# Side-chain changes in an antibody Fv modelled against a YCII-related domain protein

Target, a YCII-related domain protein from unclassified Syntrophaceae: MVIITSRYTKPLEVIDSLLAEHRAFLAEHYRQSKFIVSGPQNPRVGGAILATVGIDEAREIMKKDPFTVHGAAEYSFIEFTPGSHDPRFACFLK

Starting Fv: VH: EVQLLESGGGLEQPGGSLRLSCVVSGFTVSSKEMNWVRQAPGKGLEWVAIIGDNGDRKYHADSVKGRFTISRDDSKNTLFLQMNNLRAEDTAVYYCTTRPDLSSSTGEDFWGQGTLVTVSS VL: DIVMTQSPLSLPVSPGEPASISCRSTQSLLQLELNLVDWYLQKPGQSPQLLIYLVSKRASGVPDRFSGSGSGTYFTLKISRVEAEDFGVYYCVQALSQEPTFGQGTKLEIK

Modelled complex:
């Protein structure tokens, strides 16, 4: 399982101009069951994604993100093995 | 040119087995999500199974879960549906298909011509 | 499961007339400001072909007489002037979940 975090490297106006494409990218990976949840950070300096895939696959996926394609964000990846979870979370674990 | 060519349909008895094949050309079978969709005679479309591009993510409709298994052979660029414990309600034309990518700027999908499976005593 | 209900199930139309087909879902298909509904046409003796994706986007090669609209739980496919090649069965399908579900189909037929 991978925690993906981003830092925006361009102004929020540029980020906002890419949101529609970014949301289509996110929607595709939700329906493939590769992403669990995502959202902007507080304060809004980047975003976060929780992914079900391994770190190598997560890196390949994020190359296709419109923010990456337009040079508007840089990503960091933390791979971890789920050790415990709320029972309602079991459907996301393999 | 893209082609999806299904085969392996035919007449079978209830409780029997069939293996459907879909030979893919024009793209690599591991580059897309691949699906089986069926259509009973005179009826609508029903999704049966999907395999993810990495091959680890396989999902089956509740109506076939435990009886049908989607798989692929990357060396032959071929998608499969193993159909066990067949029932009369499995009688349908089975289509091999792709799923349109939501992030794509072009709405492309590919469908085979279908292969007929008939289950009757 | 998300149930997709089409109306009408049969639509007799003369060539040159407009046609309208509706599709209703049991839950909202809105995710991230996208409505995740596709439309397919199956002509007699052929495999289904994609017409519209993401509610309103025309697939490659689809003429502009086809249009889609809707949001949330209610969606519409419109044909501004039906042509001879448009007859067949139309399906809506939800694209939100891993398990797609199709409407029952609407048969567009010569009046």
């Amino acid at each position: 399982m991978v925690i993906i975090t981003s830092r925006y490297t361009k102004p929020l106006e540029v980020i906002d101009s890419l949101l529609a494409e970014h949301r289509a990218f996110l929607a595709e990976h939700y329906r493939q069951s590769k992403f669990i949840v995502s959202g902007p950070q507080n304060p809004r300096v980047g975003g976060a994604i929780l992914a079900t895939v391994g770190i190598d696959e997560a890196r390949e996926i994020m190359k296709k993100d419109p923010f990456t394609v337009h040079g508007a964000a840089e990503y960091s990846f933390i791979e971890f093995t789920p050790g415990s979870h709320d029972p309602r979370f079991a459907c996301f674990l393999k | 040119e893209v082609q999806l060519l299904e085969s392996g349909g035919g007449l079978e008895q209830p409780g029997g087995s069939l293996r459907l094949s879909c030979v893919v050309s024009g793209f690599t079978v591991s580059s897309k999500e691949m699906n089986w969709v069926r259509q009973a005679p005179g009826k609508g479309l029903e999704w049966v199974a999907i395999i993810g591009d990495n091959g680890d993510r396989k999902y089956h409709a509740d109506s076939v879960k435990g009886r049908f298994t989607i798989s692929r052979d990357d060396s032959k660029n071929t998608l499969f549906l193993q159909m066990n414990n067949l029932r009369a309600e499995d009688t349908a034309v089975y289509y091999c298909t792709t799923r349109p990518d939501l992030s794509s700027s072009t709405g492309e999908d590919f469908w085979g011509q279908g292969t007929l499976v008939t289950v009757s005593s | 499961d998300i149930v997709m209900t089409q109306s009408p199930l049969s639509l007799p139309v003369s060539p040159g007339e407009p046609a309208s087909i509706s599709c209703r879902s049991t839950q909202s298909l809105l995710q991230l400001e996208l409505n995740l509904v596709d439309w397919y046409l199956q002509k007699p003796g052929q495999s289904p072909q994609l017409l519209i994706y993401l509610v309103s986007k025309r697939a490659s090669g689809v003429p502009d007489r086809f249009s889609g609209s809707g949001s949330g739980t209610y969606f519409t496919l419109k044909i501004s002037r039906v042509e001879a090649e448009d007859f067949g069965v139309y399906y809506c399908v939800q694209a939100l979940s891993q398990e797609p579900t199709f409407g029952q189909g609407t048969k567009l037929e010569i009046k």

The site centred on a target helix running from R23 to Q32, followed by loop residues S33 and K34. Light-chain CDR-L1 covered the R23 end, heavy-chain CDR-H3 lay against A27, E28 and R31, and CDR-H2 reached K34. Numbering is sequential along each chain rather than by an antibody scheme.

All structures and effects on binding described here are computed predictions, not measurements. Each round was built on, and compared with, the best design so far, called the reference.

## Round 1: light-chain S97→R

S97, in CDR-L3, had no lasting contact with the target. With arginine, predicted affinity was higher, and the change was kept. The new side chain only grazed target R31, while heavy-chain R57 gained contact with target S33, so the benefit may have been indirect.

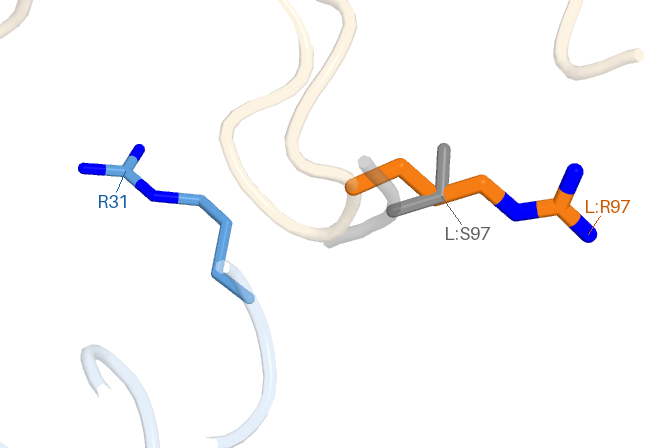
Light-chain S97→R near target R31, with the old side chain gray, the new one orange and target residues blue. Each close-up shows one of several predicted models, with close polar atoms joined by dashes; the discussion ignores those that don't recur across predictions.

## Round 2: light-chain L34→Y

L34 rested against target A24. Computed binding went down sharply, and leucine stayed. Tyrosine contacted R23 and A24 and hydrogen-bonded to the A20 backbone, but heavy-chain P100 lost its backbone hydrogen bond to R31 and heavy-chain S103 left F25. The larger ring probably disturbed the seating of CDR-H3.

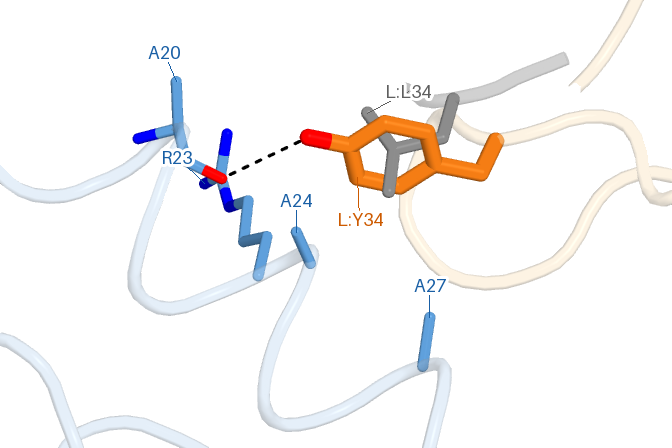
Light-chain L34→Y with target A20, R23, A24 and A27.

## Round 3: heavy-chain S103→K, light-chain L32→R and L96→M

S103 touched target F25, L32 nestled among R23, L26, A27 and Y30, and L96 brushed R31. The variant scored far below the reference and was dropped. It could not be placed reliably on the target. Burying a positive charge beside R23 is a plausible cause, though no change was isolated.

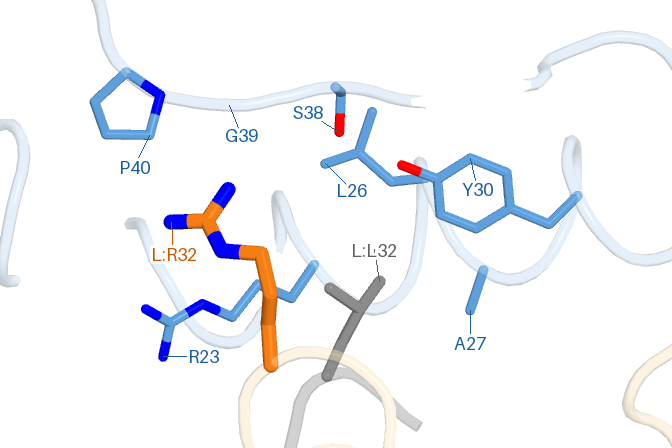
Light-chain L32→R with target R23, L26, A27, Y30 and S38 to P40.

## Round 4: heavy-chain E33→S

E33 lay against target Q32, close to the like-charged E28. Predicted affinity was essentially unchanged, so the reference stood. Serine made no persistent contact, and light-chain Q98 also left Q32. Relief of repulsion may have offset the lost packing.

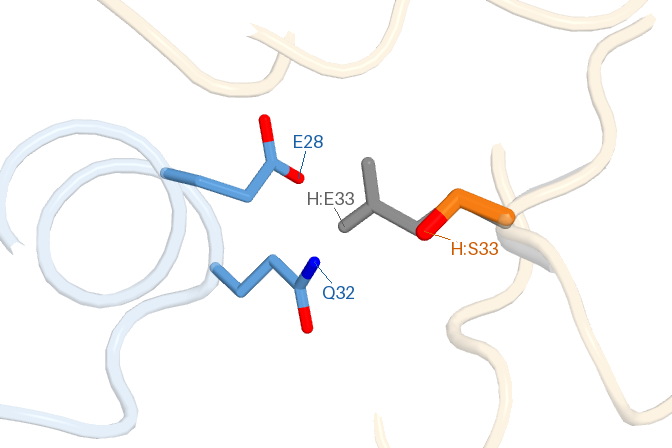
Heavy-chain E33→S with target E28 and Q32.

## Round 5: heavy-chain Y59→F and D109→N, light-chain Q31→F

Y59 skimmed target S33, D109 made no regular contact, and Q31 leaned on Y30. Computed binding went up, and all three changes were carried forward. Neither new heavy-chain residue engaged the target, whereas F31 covered A27 as well as Y30. A nonpolar ring should suit that surface, but this round could not apportion credit.

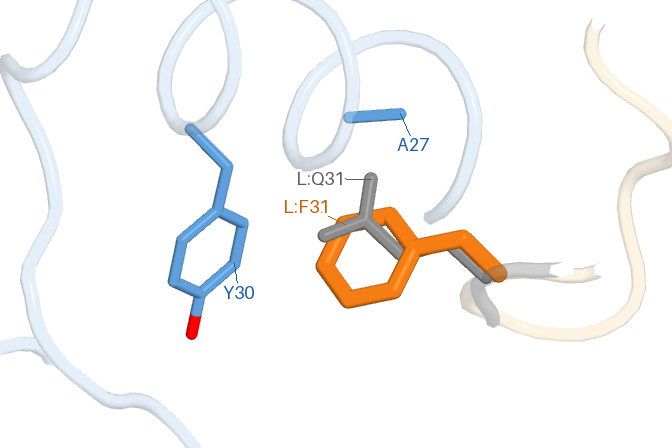
Light-chain Q31→F with target A27 and Y30.

## Round 6: light-chain F31→K

F31 spanned target A27 and Y30. Lysine gave a much lower predicted affinity and was rejected. It reached only Y30, and light-chain Q98 lost contact with Q32. A flexible, charged side chain was probably poor cover for this nonpolar patch.

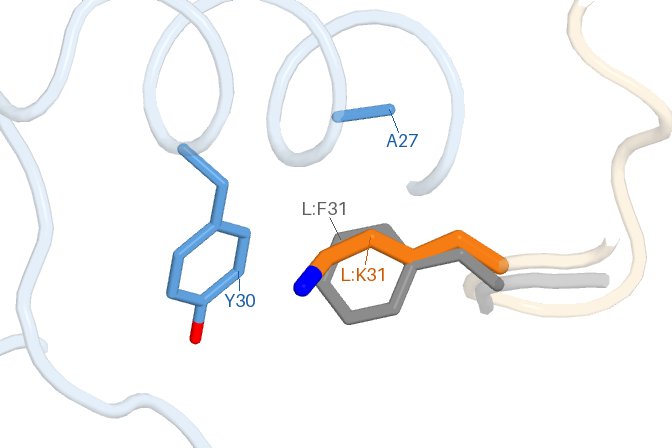
Light-chain F31→K with target A27 and Y30.

## Round 7: light-chain V55→N

V55, in CDR-L2, did not engage the target. The variant scored above the reference and replaced it. Asparagine likewise stayed clear of the target, so the contacts did not explain the gain.

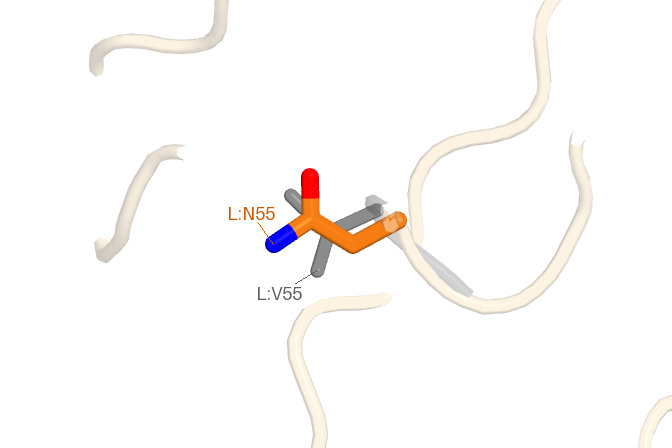
Light-chain V55→N, with no target residue near enough to be drawn.

## Round 8: light-chain F31→Y

This change added a hydroxyl to the ring lying over target A27 and Y30. Predicted affinity was lower, and phenylalanine was retained. Tyrosine touched the same residues, so its hydroxyl may have paid a desolvation cost without finding a partner.

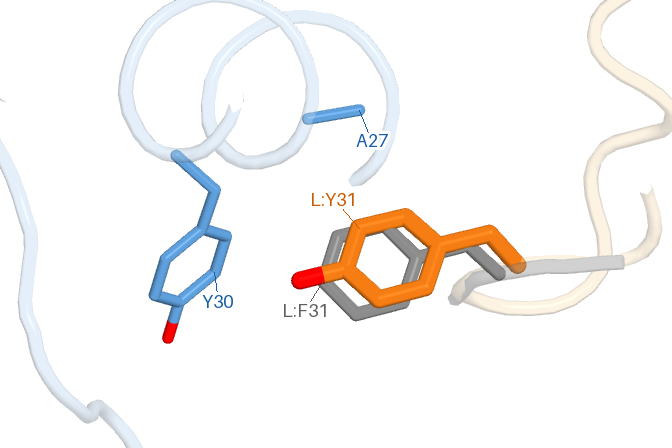
Light-chain F31→Y with target A27 and Y30.

## Round 9: heavy-chain D101→L and S103→M, light-chain E33→L

D101 sat against the like-charged target E28, S103 touched F25, and light-chain E33 formed a salt bridge with R23. The combination scored far below the reference and was discarded. Its position on the target was uncertain. Removing the salt bridge or crowding CDR-H3 could each have contributed.

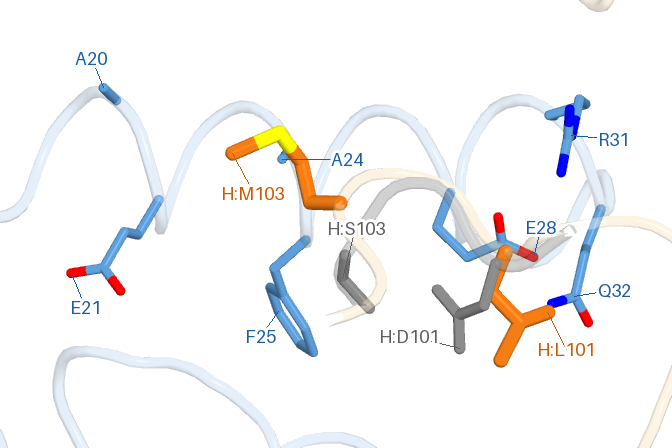
Heavy-chain D101→L and S103→M, overlaid on the earlier design's pose, with target residues including F25, E28 and R31.

## Round 10: heavy-chain R99→N

R99 lay alongside target R31 despite their shared charge. Computed binding went down, so arginine remained. Asparagine hardly reached R31, which now formed a salt bridge with heavy-chain E33. In CDR-H3, P100 lost its hydrogen bond to R31, D101 left E28 and L102 left A27. Arginine's support of the loop apparently outweighed the repulsion.

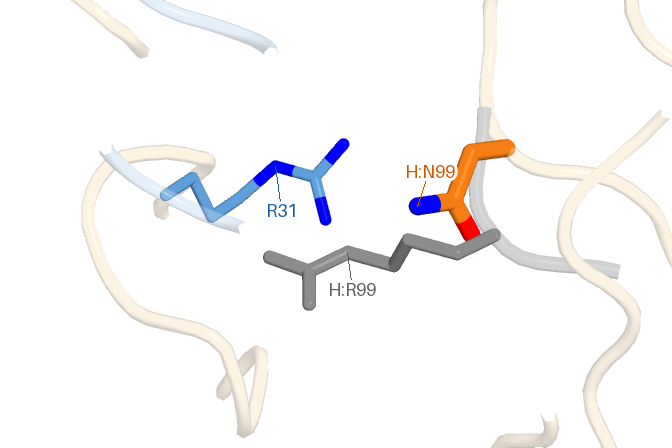
Heavy-chain R99→N with target R31.

## Round 11: heavy-chain E33→T, light-chain F31→V and E33→Y

Heavy-chain E33 touched target Q32, F31 covered A27 and Y30, and light-chain E33 paired with R23. Predicted affinity was far lower, and none was kept. Threonine grazed Q32, valine lost hold of the target, and tyrosine met R23 without a salt bridge. Given the neutral result of round 4, the light-chain changes were the likelier causes.

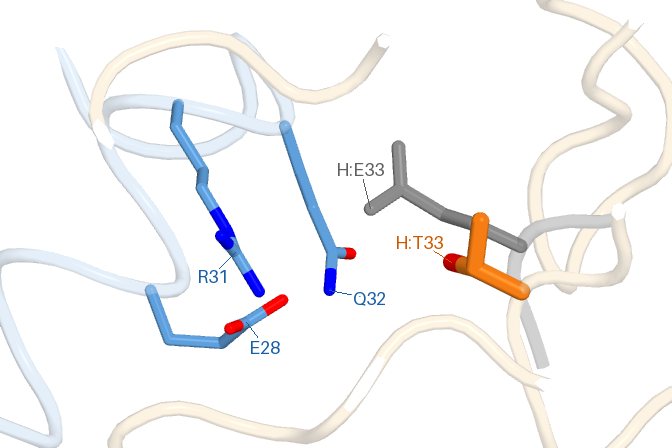
Heavy-chain E33→T with target E28, R31 and Q32.

## Round 12: heavy-chain L102→Y, light-chain R97→K and Q98→L

L102 fitted among target A27, E28 and R31, with a backbone hydrogen bond to E28. R97 brushed R31, and Q98 rested against it. Computed binding went down steeply, leaving the reference in place. Tyrosine only skimmed A24 and E28, and both light-chain replacements met R31 marginally. The ring may not have fitted leucine's niche, although the effects were not separated.

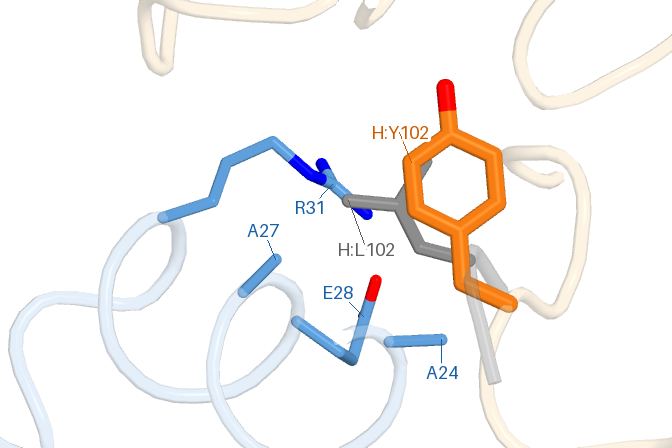
Heavy-chain L102→Y with target A24, A27, E28 and R31.

## Round 13: light-chain L34→V

In the reference, L34 contacted target R23 and A24. Valine scored far below it and was not adopted. The shorter side chain kept only R23, while heavy-chain P100 lost its bond to R31 and heavy-chain L102 left A27. Together with round 2, this suggested that leucine's size and shape helped seat CDR-H3.

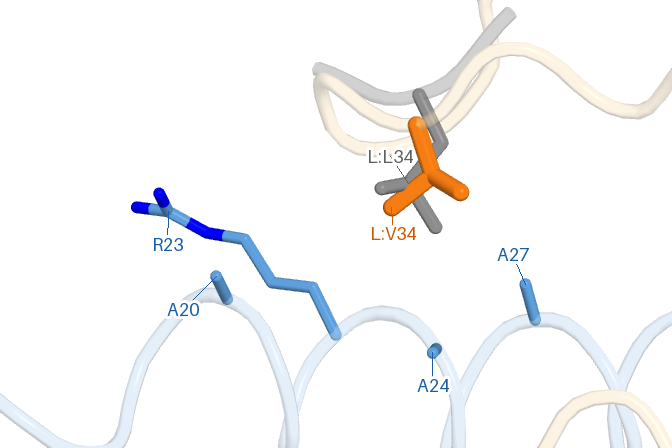
Light-chain L34→V with target A20, R23, A24 and A27.

## Round 14: light-chain L32→V

L32 occupied the patch formed by target R23, L26, A27 and Y30. Predicted affinity was lower with valine, and the change was dropped. Valine reached only R23. Light-chain F31 picked up R23 and L26, but this apparently did not replace leucine's packing.

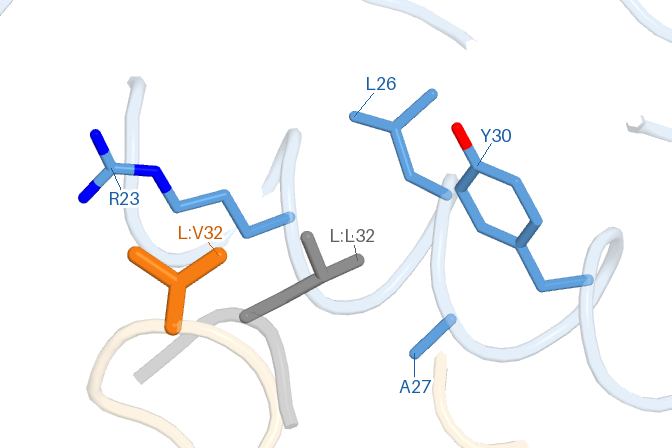
Light-chain L32→V with target R23, L26, A27 and Y30.

## Round 15: heavy-chain L102→D

The leucine wedged among target A27, E28 and R31 was changed alone. Computed binding went down by a large margin, and leucine was kept. Aspartate preserved the backbone hydrogen bond to E28 but lost the packing and set a negative charge beside that glutamate. Heavy-chain P100 and light-chain A95 both lost backbone hydrogen bonds to R31. The position appeared to need a compact hydrophobic group.

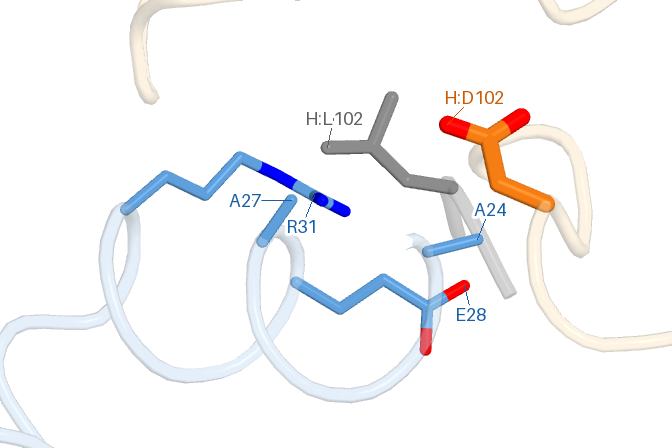
Heavy-chain L102→D with target A24, A27, E28 and R31.

## Round 16: heavy-chain D53→E

D53 formed a salt bridge with target K34, near the like-charged E57. The variant scored below the reference, which was retained. Glutamate paired with both K34 and K64, so the contacts did not account for the decline. Ordering a longer side chain may have carried a cost.

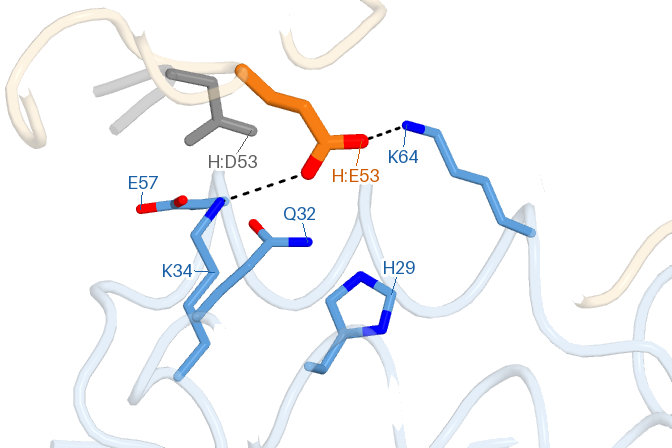
Heavy-chain D53→E with target H29, Q32, K34, E57 and K64.

## Round 17: heavy-chain F59→Y, light-chain F31→Q and R97→L

F59 had no stable contact, F31 covered target A27 and Y30, and R97 grazed R31. Predicted affinity was lower, and the set was rejected. Tyrosine brushed S33, leucine brushed R31, and glutamine kept only Y30. Light-chain A95 lost its hydrogen bond to R31, while heavy-chain R57 gained bonds to S33 and T52. The result fitted a preference for phenylalanine at light-chain 31 without isolating it.

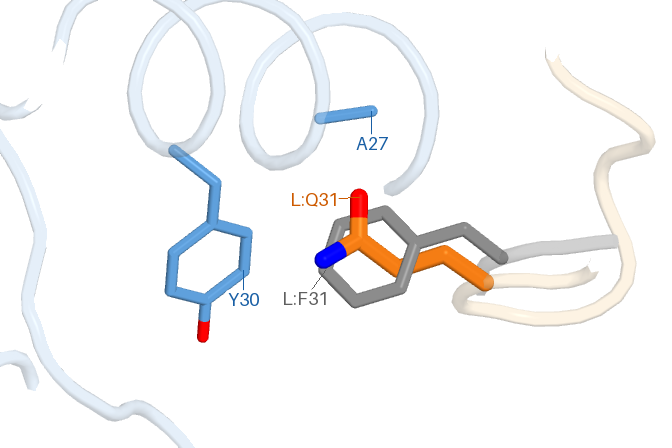
Light-chain F31→Q with target A27 and Y30.

## Round 18: heavy-chain R57→K

R57 rested against target S33. Computed binding held level, and arginine stayed. Lysine hydrogen-bonded to the S33 backbone instead, suggesting that either long, basic side chain could serve here.

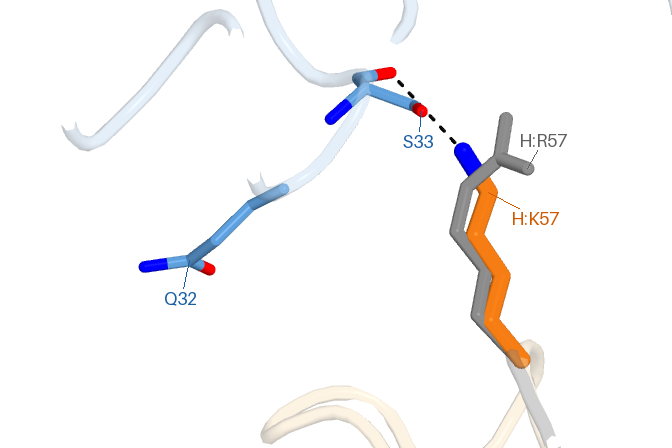
Heavy-chain R57→K with target Q32 and S33.

## Final design

The best design came from round 7 and carried heavy-chain Y59→F and D109→N with light-chain Q31→F, V55→N and S97→R. Its predicted affinity was far higher than that of the starting Fv, and its interface was modelled with confidence.

Final Fv: VH: EVQLLESGGGLEQPGGSLRLSCVVSGFTVSSKEMNWVRQAPGKGLEWVAIIGDNGDRKFHADSVKGRFTISRDDSKNTLFLQMNNLRAEDTAVYYCTTRPDLSSSTGENFWGQGTLVTVSS VL: DIVMTQSPLSLPVSPGEPASISCRSTQSLLFLELNLVDWYLQKPGQSPQLLIYLNSKRASGVPDRFSGSGSGTYFTLKISRVEAEDFGVYYCVQALRQEPTFGQGTKLEIK

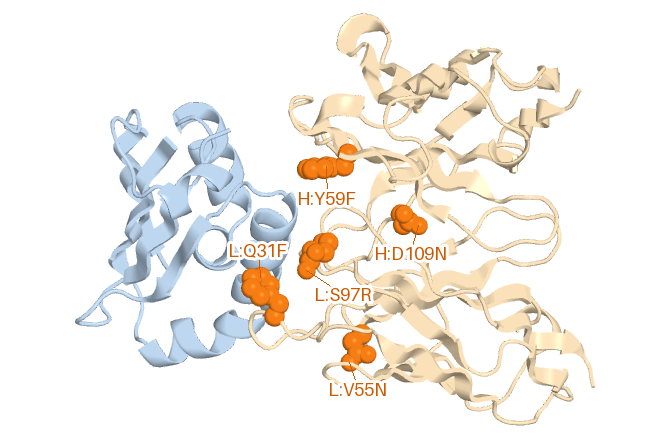
The final complex, with the target pale blue, the binder pale orange and side chains differing from the start as orange spheres.

## What the predictions favored

The predictions favored closely fitted nonpolar side chains along the target helix: phenylalanine at light-chain 31 over A27 and Y30, leucines at light-chain 32 and 34 covering R23, A24, L26, A27 and Y30, and leucine at heavy-chain 102 among A27, E28 and R31. Every shorter, bulkier or more polar replacement tried in the reference at these positions lowered predicted affinity, alone or in combination.

Around this core, they favored aspartate at heavy-chain 53 facing K34 and arginine at heavy-chain 99 beside R31. The light-chain E33 salt bridge to R23 also looked worth preserving, though it was never tested alone. Light-chain R97 and N55 helped with little or no direct contact, while heavy-chain 33 tolerated serine and heavy-chain 57 tolerated lysine.

The main things to avoid were charges in the nonpolar patches and changes that cost heavy-chain P100 its backbone hydrogen bond to R31. New polar contacts were no assurance of improvement: a salt bridge from heavy-chain E33 to R31 appeared only in variants with lower computed binding.